Researcher: How does the starting nanobody sit on its target, an ACT domain-containing protein from Phycisphaerae bacterium?

Target: MAEIRQHIVAEVHDEAGKLSELTDRIKFAGVNIQAMCGWSEKGRGHVMFLTDDNDKAVEAIGPVVDNVRTEEVVCVMVPNRPGALSEVAHKVGDIGIFIKAIYAGPDDETEAMIILSTDNNARAVAEIA

Starting nanobody: QVQLQESGGGLVQAGGSLRLSCAASGRTSDILIVGWFRQAPGKEREFVATIFLNVGLTYYTDSVKGRFTISRDNAKNTVYLQMNSLKPDDTAVYYCAALSLALLEGMPLLDSLYWGQGTQVTVSS

Structure prediction before any mutation:
């Protein structure tokens, strides 16, 4: 199953503990983080979040980030077995869609969540479904 | 270093009210956010309500919205949870939690989340 959702993209001054501060604030807003990805570049931190209430999450972290926005993403539930991610990547790539970012959400013994940002999310969803 | 002490728990009949207090001591000027969480027997700890102290934003879990009110008294370094129209399903240990920000150049960020010991709330039918 694939669907269009929104995720949060934030930029911060990169310091020790900033990620834990962001995640604690989201927890204290009563919001669940379903998936996240972060990296650091020359003192700047970049974080992407998939949450169950982006409006509350953005409100809670806004005072402590340099920039925050929401962006469209594709969320895909794949079977948690060898080759499942490769099948999704081939479906999207074989029709010329560029994957700009990819990260993983939680999994269990049967399924895993994959989050894709692409240059044409609507086509990606139609092709994966 | 922050210590949190909950009080105000007890036994109350359904439909009744209680007010929980979370008194903070120690280095309280760095506390930014105070929240209440609860844990019923055999369940995971769940979010109840939070106040962001510097901006006054409040958040509530859906099951308590309209019945519970979080508020603060900055002069006493105390946050309150007024619980009205209590239901048996509100029975739990209620924990106060505080998030403080240690803002020091070059200092490693350590645990800034503090928990109280909890106070029992029991709602009888």
């Amino acid at each position: 199953m694939a669907e269009i959702r929104q995720h949060i993209v934030a930029e911060v001054h990169d310091e020790a503990g900033k990620l834990s501060e962001l995640t604690d604030r989201i927890k204290f807003a009563g919001v669940n983080i379903q998936a996240m990805c972060g990296w650091s570049e020359k003192g700047r931190g970049h974080v992407m979040f998939l949450t169950d209430d982006n409006d509350k999450a953005v409100e809670a972290i806004g005072p402590v980030v340099d920039n925050v926005r929401t962006e469209e993403v594709v969320c895909v539930m794949v079977p948690n077995r060898p080759g499942a991610l490769s099948e999704v990547a081939h479906k999207v790539g074989d029709i010329g869609i560029f994957i700009k970012a990819i990260y993983a959400g939680p999994d269990d013994e049967t399924e895993a969540m994959i989050i894709l940002s692409t240059d044409n999310n609507a086509r990606a969803v139609a092709e994966i479904a | 270093q922050v210590q949190l002490q909950e009080s105000g728990g007890g036994l109350v009949q359904a439909g009744g009210s209680l007010r929980l207090s979370c008194a903070a001591s120690g280095r309280t000027s760095d506390i930014l956010i105070v929240g209440w969480f609860r844990q019923a027997p055999g369940k995971e700890r769940e979010f109840v309500a939070t106040i962001f102290l510097n901006v006054g934003l409040t958040y509530y879990t859906d099951s308590v919205k309209g019945r519970f009110t979080i508020s603060r008294d900055n002069a006493k370094n105390t946050v309150y949870l007024q619980m009205n129209s209590l239901k048996p399903d509100d029975t739990a240990v209620y924990y106060c939690a505080a998030l403080s920000l240690a803002l020091l150049e070059g200092m490693p960020l350590l645990d800034s989340l503090y928990w109280g010991q909890g106070t029992q709330v029991t709602v009888s039918s």

Modeller: Numbering sequentially along each chain, binder I33, F37, T50, F52, A97 and L113 surround target F28, which lies in a helix. Binder L57 and Y59, in CDR2, reach target E59. All structures and effects here are computed predictions, not measurements. Each mutant is compared with the template, the best design so far.

Researcher: Would you expect S112E to help the binder engage the target?

Modeller: Yes, it should help, and it enters the template. Neither side chain at this CDR3 position makes a steady target contact. Binder L99 gains packing on target F28, so the benefit may be indirect.

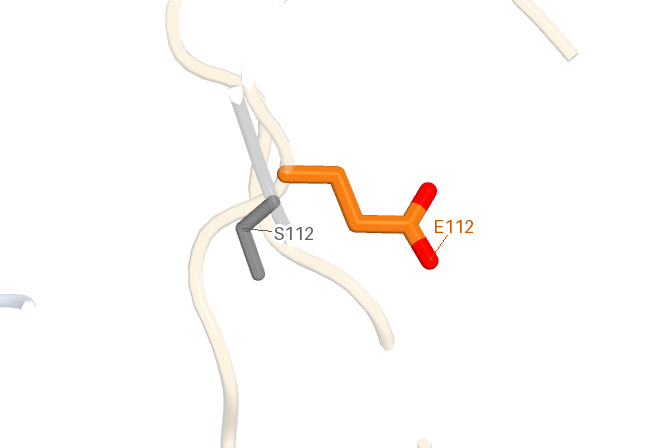
Binder S112E, old side chain gray and new orange, with no target residue (blue elsewhere) close enough to draw. Dashes in these pictures mark polar contacts in a single prediction; the text counts only contacts that most of the models share.

Researcher: Does P108M make it a better binder?

Modeller: No, a worse one is predicted. This CDR3 proline only grazes target A16, yet the mutant cannot be placed reliably. Proline's rigidity may help shape the loop.

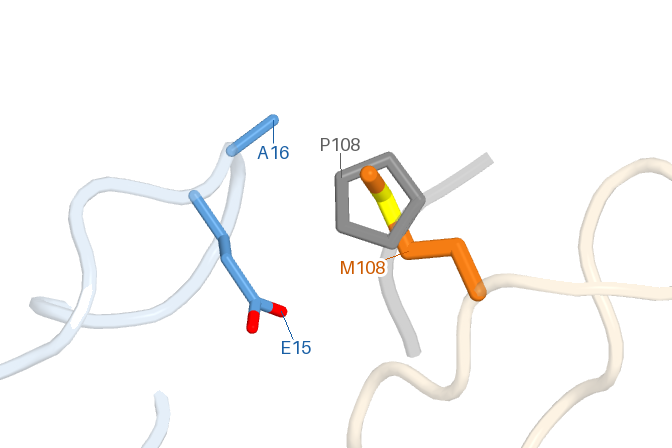
Binder P108M with target E15 and A16.

Researcher: What is your best estimate of how F52M affects binding?

Modeller: It weakens it greatly, by this estimate. The CDR2 ring lies against target F28 and A60, and methionine leaves the pose uncertain. A flexible chain probably cannot replace that flat surface.

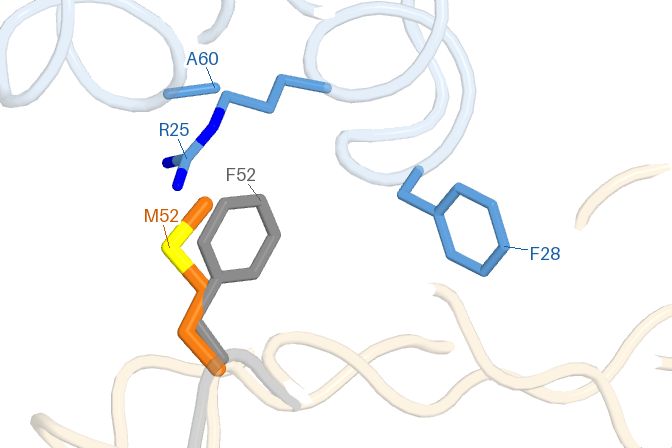
Binder F52M laid onto the template's pose, with target R25, F28 and A60.

Researcher: If we make I33W, do we lose affinity?

Modeller: Yes, predicted affinity falls sharply. In CDR1, isoleucine fits against target R25 and F28. Tryptophan yields no dependable pose, perhaps because it is too bulky.

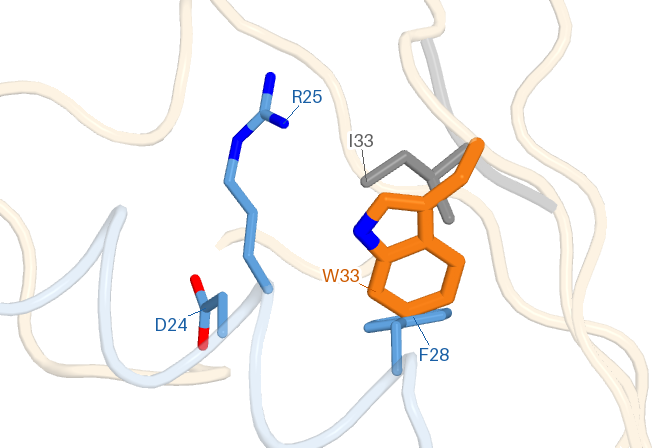
Binder I33W laid onto the template's pose, with target D24, R25 and F28.

Researcher: Is N54D predicted to improve on the template?

Modeller: Yes, and it is kept. The CDR2 asparagine has no steady partner, whereas aspartate's negative charge makes a salt bridge with target R25. Binder F52 adds contacts with target R25 and A29, and binder V55 reaches target P63, suggesting that the bridge helps seat the loop.

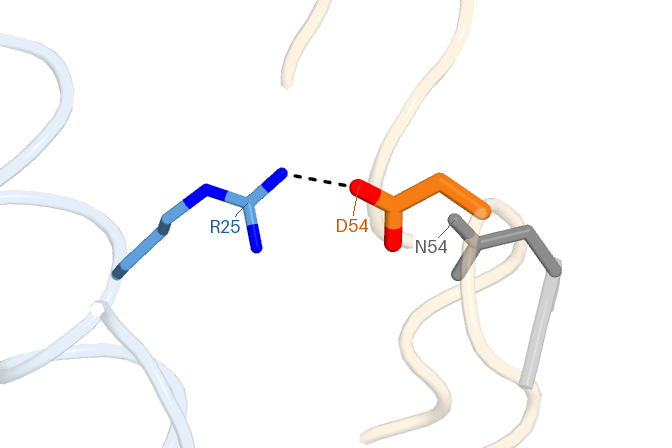
Binder N54D with target R25.

Researcher: Might L32D+F52Y bind more poorly?

Modeller: Yes, poorer binding is expected. CDR1 position 32 trades a glancing contact with target E21 for a salt bridge to target R25, but the pose shifts and binder Y52 merely brushes target A60. Binder D111 also pairs with that arginine, while binder D54 loses its bridge and V55 leaves target P63. The new bridges apparently cannot offset the losses, though this mutant cannot apportion blame.

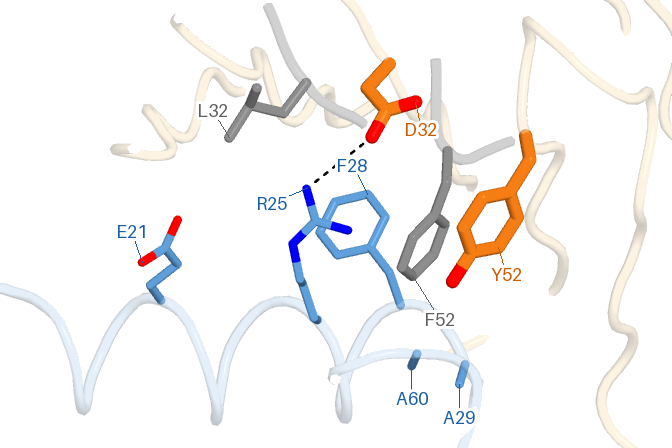
Binder L32D+F52Y with target E21, R25, F28, A29 and A60.

Researcher: Would you expect V55I to help engagement?

Modeller: Yes, it should, and it carries forward. Both CDR2 side chains rest on target P63, and isoleucine's extra carbon may fill the space better. The gain comes despite binder L99 leaving target F28 and binder D111 losing a hydrogen bond to the backbone of target E21.

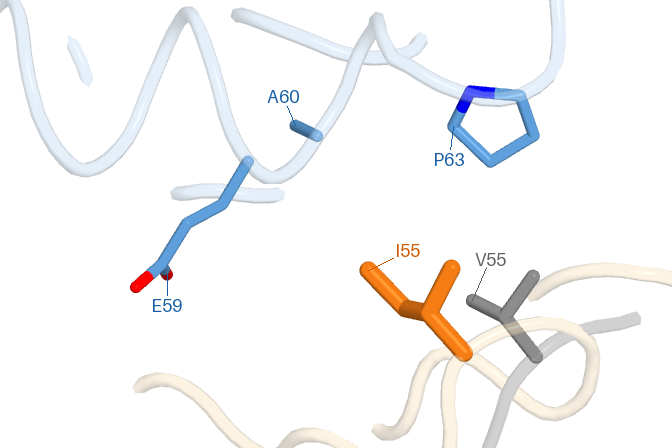
Binder V55I with target E59, A60 and P63.

Researcher: Does F52P+L57S make a better binder?

Modeller: No, a far worse one in the prediction. Binder F52 covers target R25, F28, A29 and A60, and binder L57 meets target E59; with both replaced, no reliable pose emerges. Lost nonpolar surface or a proline-distorted CDR2 could be responsible.

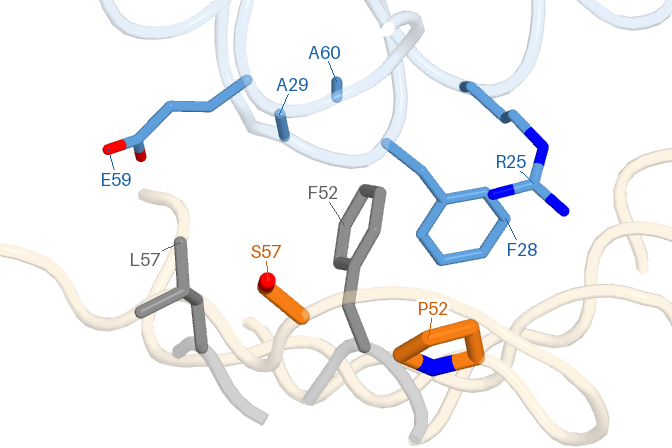
Binder F52P+L57S with target R25, F28, A29, E59 and A60.

Researcher: By your estimate, does Y59N strengthen, weaken or preserve binding?

Modeller: It weakens predicted binding severely. Tyrosine lies against target A29 and K56 and hydrogen-bonds to target E59. Asparagine keeps the A29 contact and hydrogen-bonds to K56 instead. The pose moves: binder L57 reaches target A60, but framework F37 loses target K27, and framework F47 loses target A29 and G30. The long aromatic side chain seems to hold the binder's orientation.

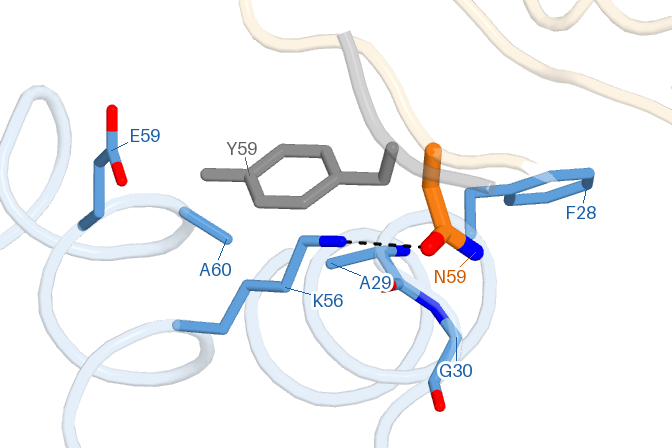
Binder Y59N with target F28, A29, G30, K56, E59 and A60.

Researcher: If we make L110R, do we lose affinity?

Modeller: No, predicted affinity is about the same, and the template stays. The CDR3 leucine touches target G17, while arginine finds no lasting partner, so that contact probably contributes little.

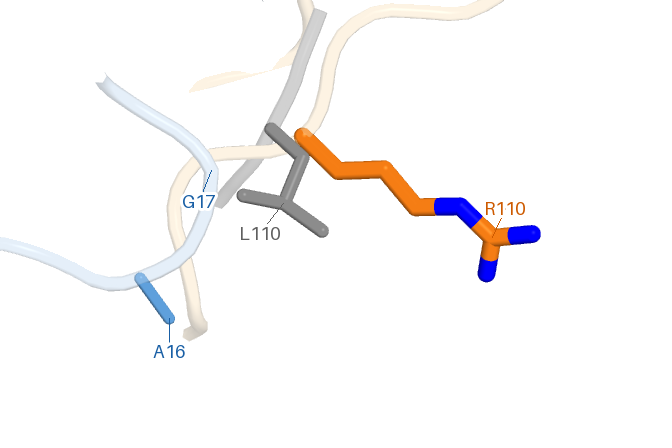
Binder L110R with target A16 and G17.

Researcher: Is T50L predicted to be an improvement?

Modeller: No, a large step backward. This CDR2 threonine sits against target F28 and hydrogen-bonds to its backbone. Leucine is larger and has no hydroxyl, and either difference could explain why the mutant's placement is uncertain.

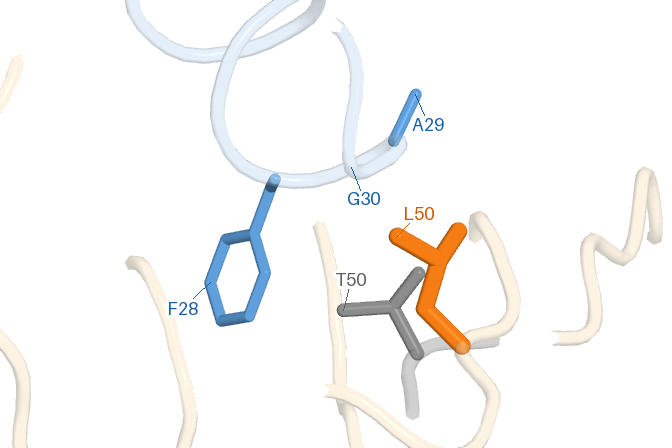
Binder T50L with target F28, A29 and G30.

Researcher: Might F52Y alone bind more poorly?

Modeller: Yes, poorer binding is expected. Tyrosine retains packing on target R25, F28 and A60, loses it on A29, and hydrogen-bonds to the target backbone at R25 and A29. Binder D111 also regains its bond to the backbone of target E21. These contacts do not readily explain the decline; burying a hydroxyl may cost more than the bonds repay.

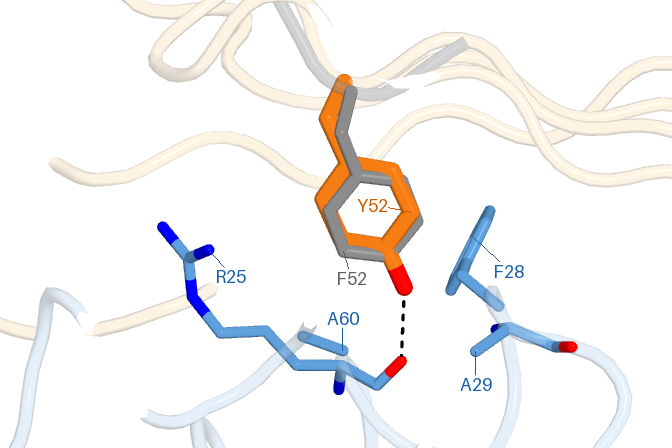
Binder F52Y with target R25, F28, A29 and A60.

Researcher: Would you expect L113V to help engagement?

Modeller: Yes, it should, and it joins the template. Valine keeps leucine's contact with target F28, and binder L99 returns to that ring. The smaller side chain may let CDR3 settle more closely.

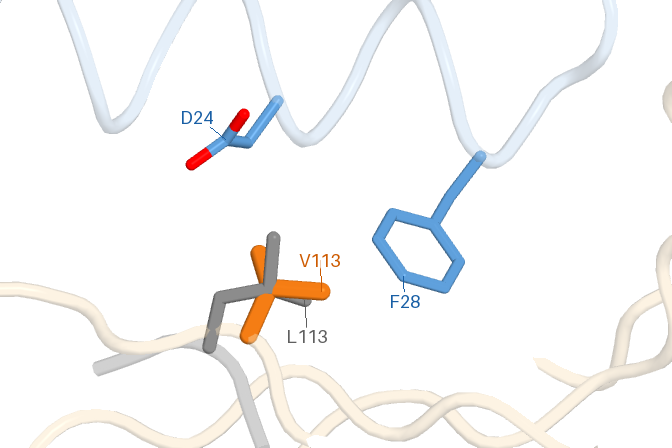
Binder L113V with target D24 and F28.

Researcher: Does L57K+D111S make a better binder?

Modeller: Yes, it is predicted to, and both are kept. Lysine preserves leucine's packing on target E59 and adds a salt bridge. In CDR3, serine stays against target E21 and gives up aspartate's hydrogen bond to target S20, but removes a negative charge near target D24. Binder I55 also gains contact with target E59, and binder V113 with target D24. Better charge matching is a plausible reason, though neither substitution can be credited alone.

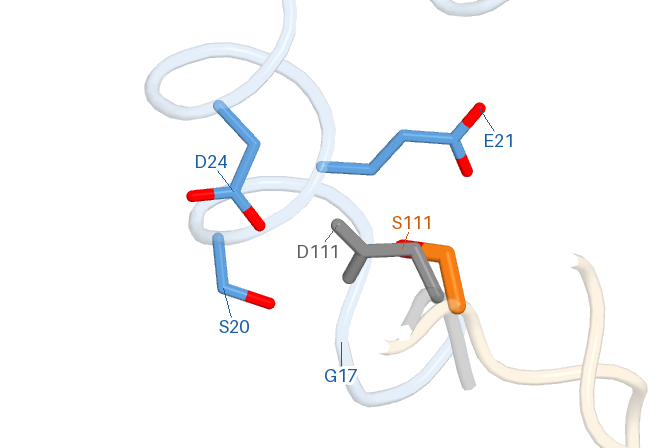
Binder D111S with target G17, S20, E21 and D24.

Researcher: What is your best estimate for L101R?

Modeller: It roughly preserves binding, by this estimate, so the template is unchanged. The CDR3 leucine has no steady contact. Arginine lies against target E21 and forms a salt bridge with it, but also approaches positive target R25, so attraction and repulsion may cancel.

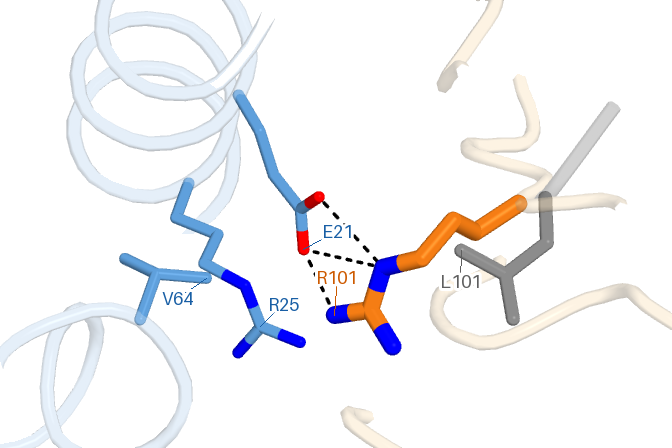
Binder L101R with target E21, R25 and V64.

Researcher: If we make I33Y, do we lose affinity?

Modeller: Yes, predicted affinity drops steeply. Tyrosine still touches target R25 and F28, but binder I55, S111 and V113 lose target E59, E21 and D24, respectively. As with tryptophan, a large ring probably crowds this spot.

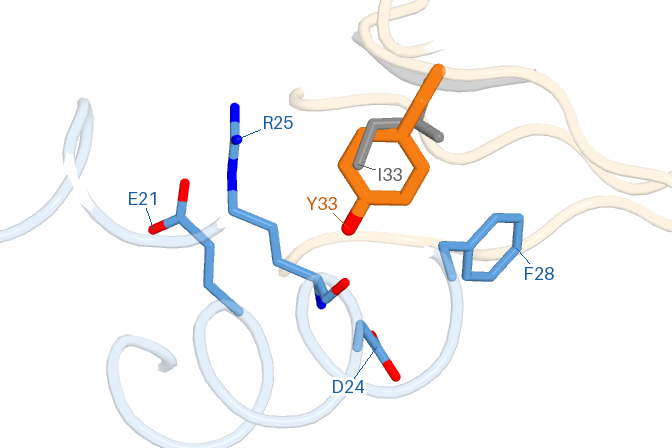
Binder I33Y with target E21, D24, R25 and F28.

Researcher: Which design comes out best overall?

Modeller: N54D+V55I+L57K+D111S+S112E+L113V, which is predicted to be far better than the start, with a confidently modelled interface.

Its sequence: QVQLQESGGGLVQAGGSLRLSCAASGRTSDILIVGWFRQAPGKEREFVATIFLDIGKTYYTDSVKGRFTISRDNAKNTVYLQMNSLKPDDTAVYYCAALSLALLEGMPLLSEVYWGQGTQVTVSS

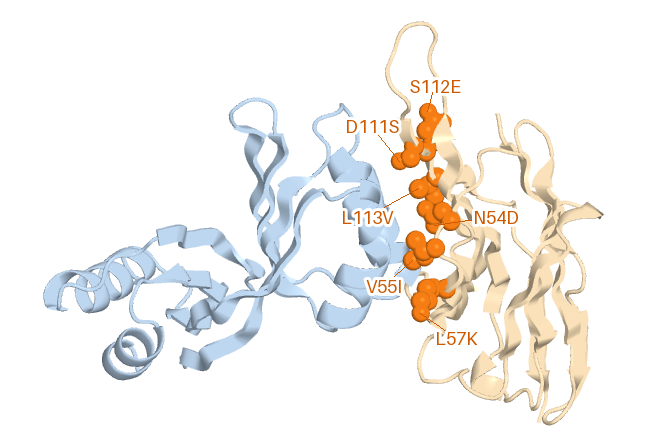
The final complex, target pale blue and binder pale orange, with side chains that differ from the start as orange spheres.

Researcher: What does this target want from a binder?

Modeller: The predictions favor a snug, largely nonpolar pocket around target F28. On the binder, that means isoleucine at 33, a small hydrogen-bonding threonine at 50, phenylalanine at 52 and compact valine at 113, with F37, F47, A97 and L99 completing the pocket and tyrosine at 59 alongside.

Around that pocket, they favor aspartate at 54 facing target R25 and isoleucine at 55 against target P63. Lysine at 57 facing target E59 is favored together with neutral serine at 111, and glutamate at 112 appears to help indirectly.

They argue against large rings at binder 33, leucine at 50, shortening Y59, and replacing P108 with methionine or F52 even with tyrosine. An added salt bridge or hydrogen bond appears to offer no gain when it comes with disturbed central packing or a like charge nearby.